The target is a bacterial addiction module toxin of the HicA family.

Target sequence: MTFWYHIGIINFMPRKIRQLIKDLEKAGFINRGGKGSHRNLIHPKGIAITISGKLGDDAKQYQEKEVQLKIKRSKK

Starting nanobody, numbered sequentially along the chain: QLQLQESGPGLVKPSETLSLTCTVSGGSVSNRDYVWSWIRQPPGKGLEWIGHIYHSGRANYNPSLENRVTISVDTSKNQFSLKLSSVTAADTAVYYCARVDLRDPSPEPFDYRGQGTLVTVSS

All structures and binding outcomes here are model predictions, not measurements.

The first step, V100L in the binder's CDR3, improves predicted affinity. Valine rests against target I30, while the longer leucine keeps that contact and also reaches target R32. The added packing may outweigh the loss of a backbone hydrogen bond between binder E108 and target R32. This variant becomes the baseline, the design on which further swaps are made.

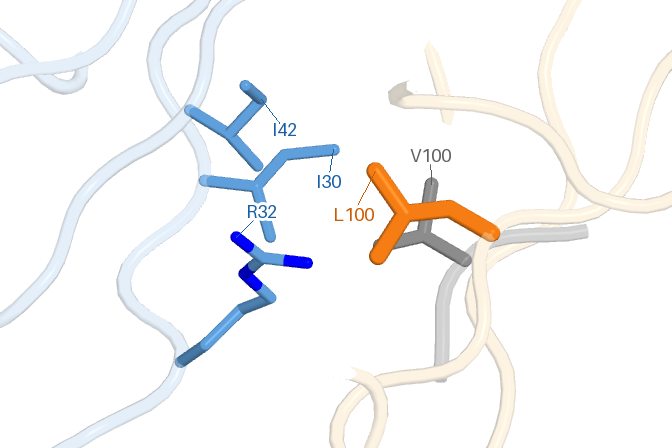
V100L beside target I30, R32 and I42, with the old side chain gray, the new one orange and target residues blue. The close-ups each come from a single predicted structure, whose polar contacts are dashed; the text follows the consensus of the predictions, so the two can differ.

After D101L and P107G, both in CDR3, predicted binding is sharply reduced. In the baseline, D101 only grazes target R32, and P107 grazes target I42. The variant cannot be placed reliably on the target. Losing a charge and trading rigid proline for flexible glycine could unsettle the loop, but neither swap is tested alone. Both are dropped.

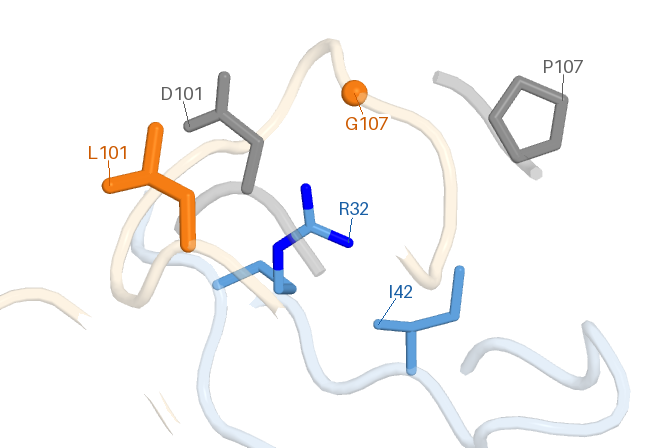
D101L and P107G with target R32 and I42.

P109L in CDR3 makes modelled binding much weaker. The proline sits against P44 and G46 in a target loop, and with leucine no dependable binding arrangement emerges. The compact ring probably fits this surface while also restraining the binder's backbone. P109 stays.

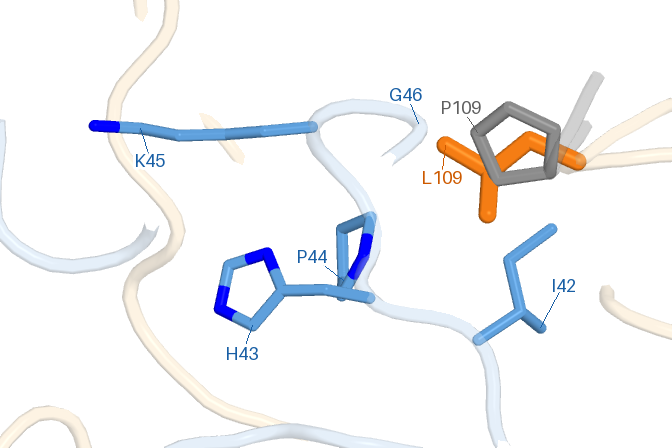
P109L beside the target stretch from I42 to G46.

The next swap modelled is P105K in CDR3, and it appears to enhance binding. Proline hardly reaches target R32, whereas lysine lies against it and donates a hydrogen bond to its backbone. Since both side chains are positive, the gain presumably comes from these contacts or a freer loop, rather than attraction between their charges. K105 joins the baseline.

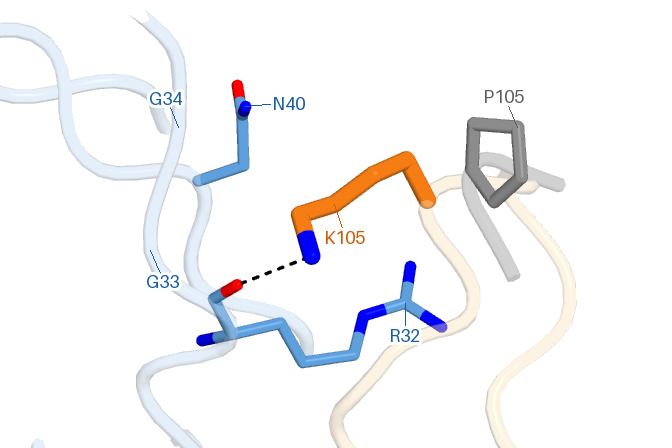
P105K with target R32, G33, G34 and N40.

Evaluated together, the CDR3 swaps L102T and D104Q hurt predicted binding. Position 102 still skims target I30, N31 and R32, and position 104 keeps its backbone hydrogen bond to R32. Elsewhere, binder P109 gains contact with target I42, but binder K105 loses its hydrogen bond. That loss may contribute, though the two swaps cannot be separated. Neither is kept.

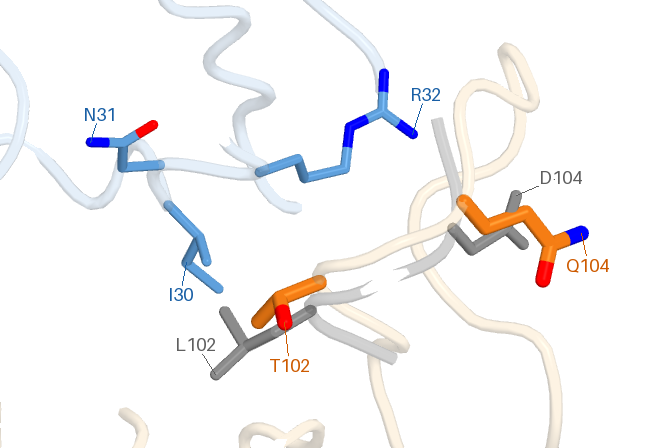
L102T and D104Q with target I30, N31 and R32.

With H52M in CDR2 and S106Y in CDR3, the predicted grip is far looser than before. Baseline H52 lies against target G28 and I30, and S106 makes a backbone hydrogen bond to target R32. The variant yields no trustworthy pose, so either the loss of the histidine ring or the bulk of tyrosine could be responsible. The baseline stands.

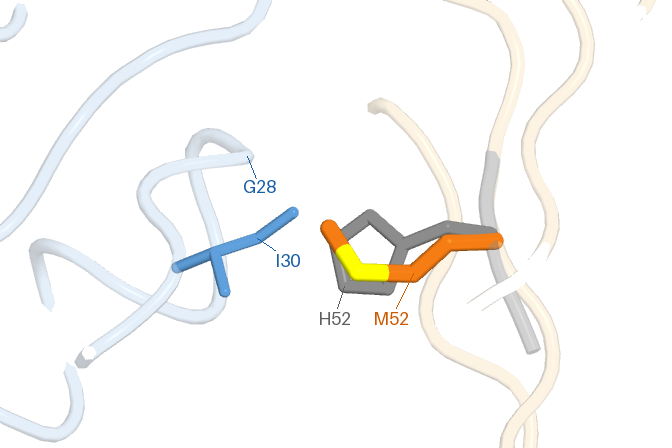
H52M, overlaid on the earlier design's pose, with target G28 and I30.

Pairing K105P with P107D in CDR3 weakens predicted affinity. Restoring proline at 105 gives up lysine's packing and hydrogen bond with target R32. D107 only brushes target I42, G46 and A48, and new packing of binder L102 against target R32 evidently does not compensate. The result agrees with the earlier gain from P105K, although D107 may share the blame. Both swaps are set aside.

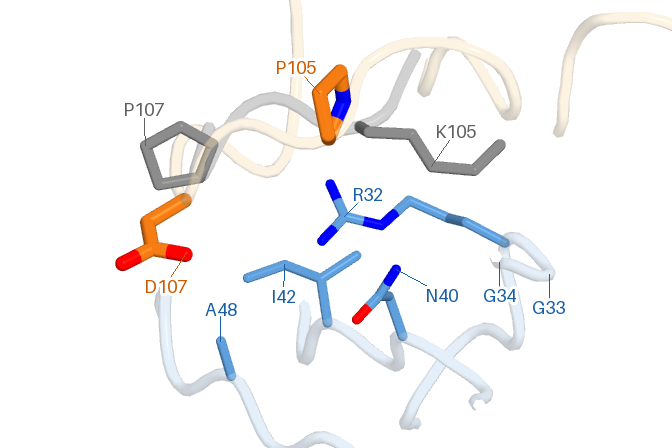
K105P and P107D with target R32, N40, I42 and A48 among the residues drawn.

Computed binding after H52N in CDR2 is reduced. Asparagine still meets target I30 but loses histidine's contact with target G28. Glycine has no side chain to offer, so the broader histidine ring may be better able to reach its backbone. H52 is retained.

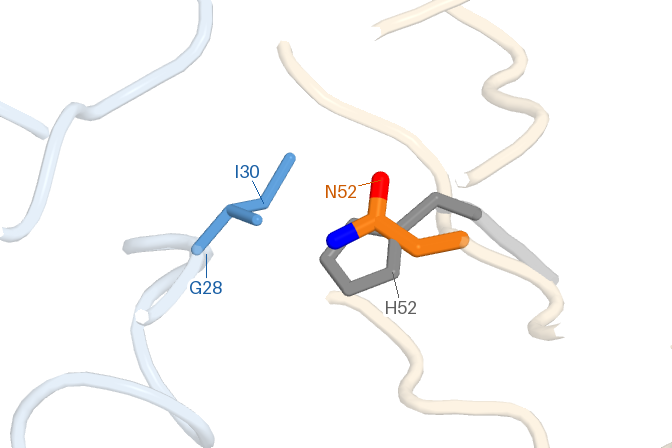
H52N with target G28 and I30.

L102D in CDR3 makes predicted binding much weaker. Leucine has only glancing contact with target I30, N31 and R32, yet the aspartate variant has no reliable placement. A nearby arginine does not guarantee a salt bridge, and a charge close to nonpolar I30 may be costly to strip of water. L102 stays.

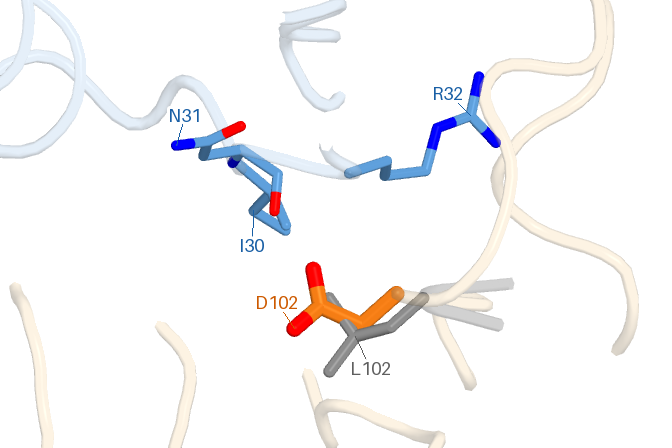
L102D, overlaid on the earlier design's pose, with target I30, N31 and R32.

Modelled as a pair, L100T and D104S in CDR3 appear to enhance binding. Threonine, branched like the original valine, keeps target I30 but gives up target R32, against which binder L102 now settles. Serine preserves the backbone hydrogen bond from 104 to R32, while binder K105 loses its own bond to that residue. Smaller side chains may let the loop seat better, but the contacts do not clearly explain the gain or assign it to one swap. Both enter the baseline.

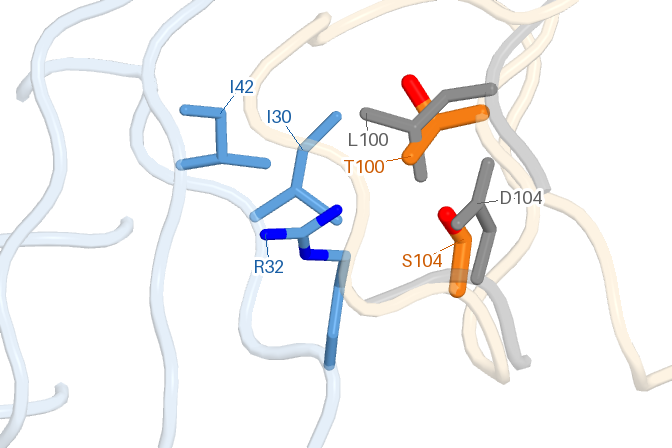
L100T and D104S with target I30, R32 and I42.

K105T, on evaluation, neither helps nor hurts predicted binding appreciably. In this baseline the lysine only grazes target R32, and threonine does the same. With the hydrogen bond already gone, there seems little left to lose. The baseline keeps K105.

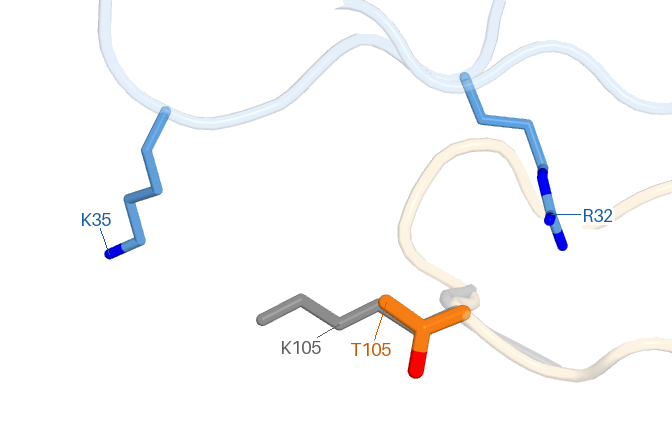
K105T with target R32 and K35.

The K105H variant's modelled grip is about as tight as before. Histidine brushes target R32 and N40 without settling against either, which suggests that this position now lies at the edge of the interface. The swap is not adopted.

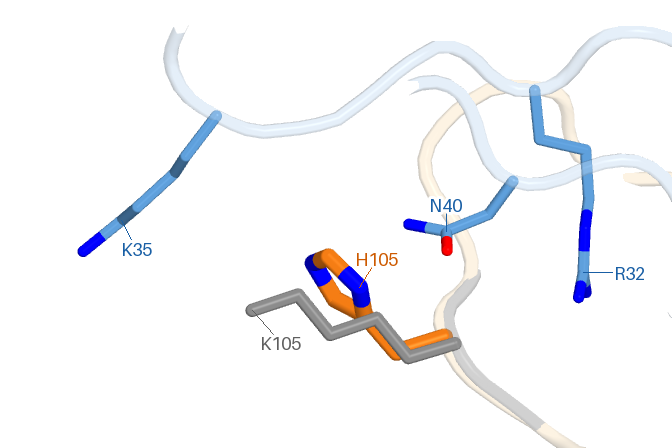
K105H with target R32, K35 and N40.

Combining S104D with P109L greatly weakens predicted affinity. The baseline has a backbone hydrogen bond from S104 to target R32, and P109 against target P44 and G46, but the variant gives no credible complex to compare. Leucine is the likelier cause, since it was very damaging alone and earlier baselines accommodated D104. Neither is carried forward.

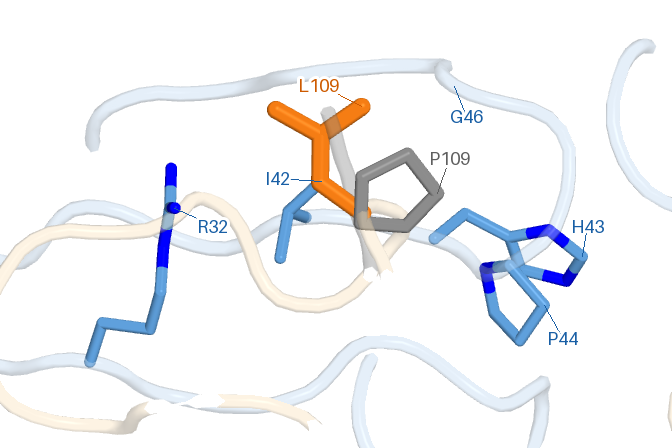
P109L, overlaid on the earlier design's pose, with target R32, I42, H43, P44 and G46.

After S104W in CDR3, expected binding is reduced. The backbone hydrogen bond to target R32 survives, and binder T100 even gains packing against that arginine, so the contacts do not account for the decline. The large indole may constrain the loop while adding no packing of its own. S104 remains.

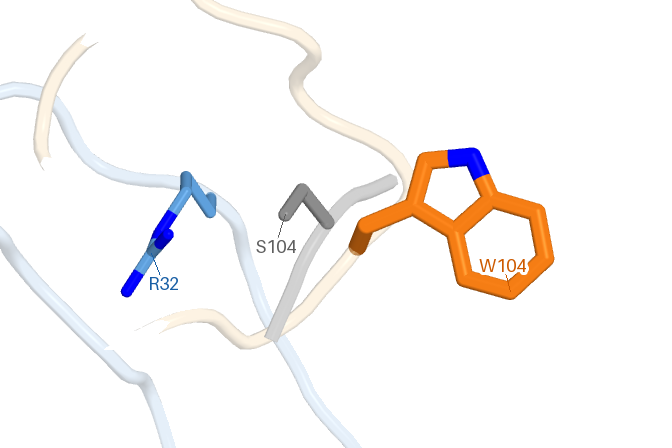
S104W with target R32.

F110Y in CDR3 makes computed binding much weaker. Both rings rest on target P44, so the contacts offer no explanation. The only chemical difference is a hydroxyl, which may be crowded or buried without a hydrogen-bonding partner. F110 is kept.

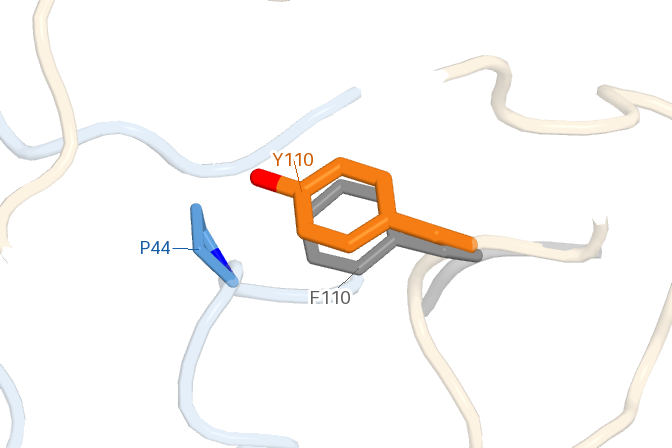
F110Y with target P44.

When P109M is modelled, it appears to impair binding severely. Methionine keeps target P44 and spreads onto I30, I42 and H43 but loses G46, while binder Y54 gains a hydrogen bond to target E25. Wider contact is evidently not enough. Together with P109L, this suggests that proline's shape and backbone restraint matter more than hydrophobic reach. The baseline is unchanged.

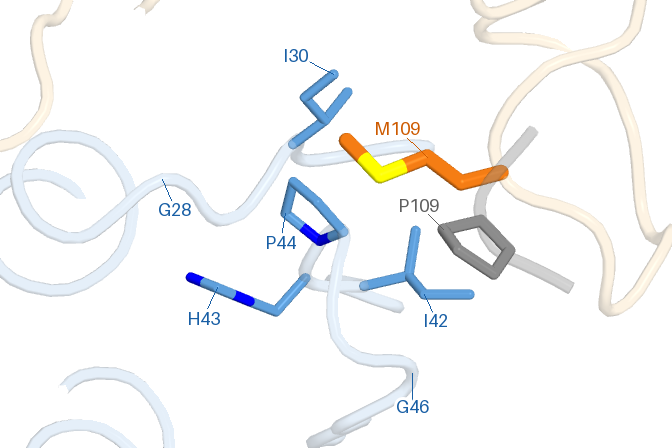
P109M with target G28, I30, I42, H43, P44 and G46.

Evaluating K105E shows little effect either way on predicted binding. Lysine grazes target R32, and glutamate skims R32 and N40 without forming a salt bridge. Tolerance of a reversed charge suggests a side chain that mostly faces solvent. K105 stays.

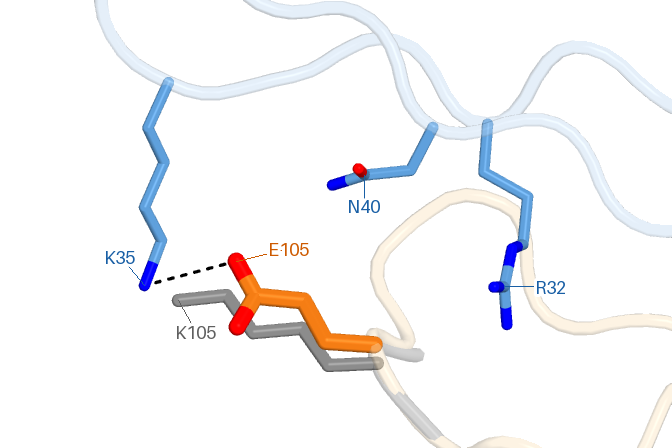
K105E with target R32, K35 and N40.

The best design of the series carries V100T, D104S and P105K relative to the start. Its predicted binding is far better than the starting nanobody's, with moderate confidence in the modelled interface.

Final sequence: QLQLQESGPGLVKPSETLSLTCTVSGGSVSNRDYVWSWIRQPPGKGLEWIGHIYHSGRANYNPSLENRVTISVDTSKNQFSLKLSSVTAADTAVYYCARTDLRSKSPEPFDYRGQGTLVTVSS

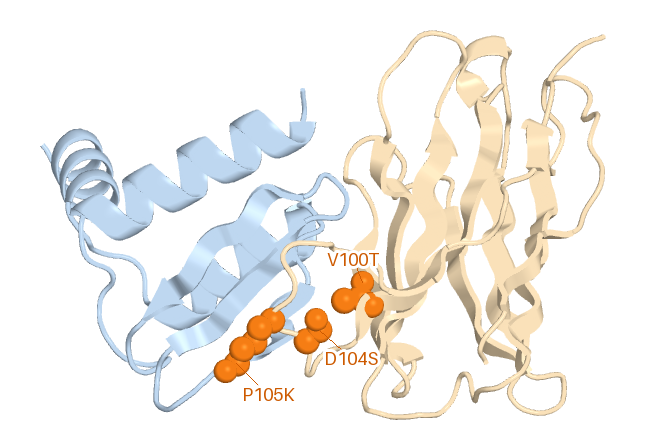
The final complex, with the target pale blue, the binder pale orange and side chains that differ from the start as orange spheres.

The predictions favor a binder that covers target I30 and R32 on a strand and P44 and G46 in a loop. Binder V35, H52 and T100 gather around target I30, with histidine preferred to asparagine at 52, perhaps because it also reaches target G28. Target R32 takes packing from binder L102 and backbone hydrogen bonds from S104 and S106. Threonine at 100 with small serine at 104 is the best pairing tried. Against the target loop, the favored binder residues are proline at 109 and phenylalanine at 110.

Other contacts appear in the final model but are untested by swaps. Binder W49 lies against target K26, A27, G28 and P44, binder P63 meets target K26, and binder R58 forms a salt bridge with target E25.

Binder position 105 offers the most freedom, with lysine, threonine, histidine and glutamate about equal in the final setting, though proline fares worse in an earlier one. The predictions argue against leucine or methionine at 109, a hydroxyl on the ring at 110, aspartate at 102 and a bulky ring at 104. They also disfavor D101L with P107G, and H52M with S106Y, although those swaps are judged only in pairs.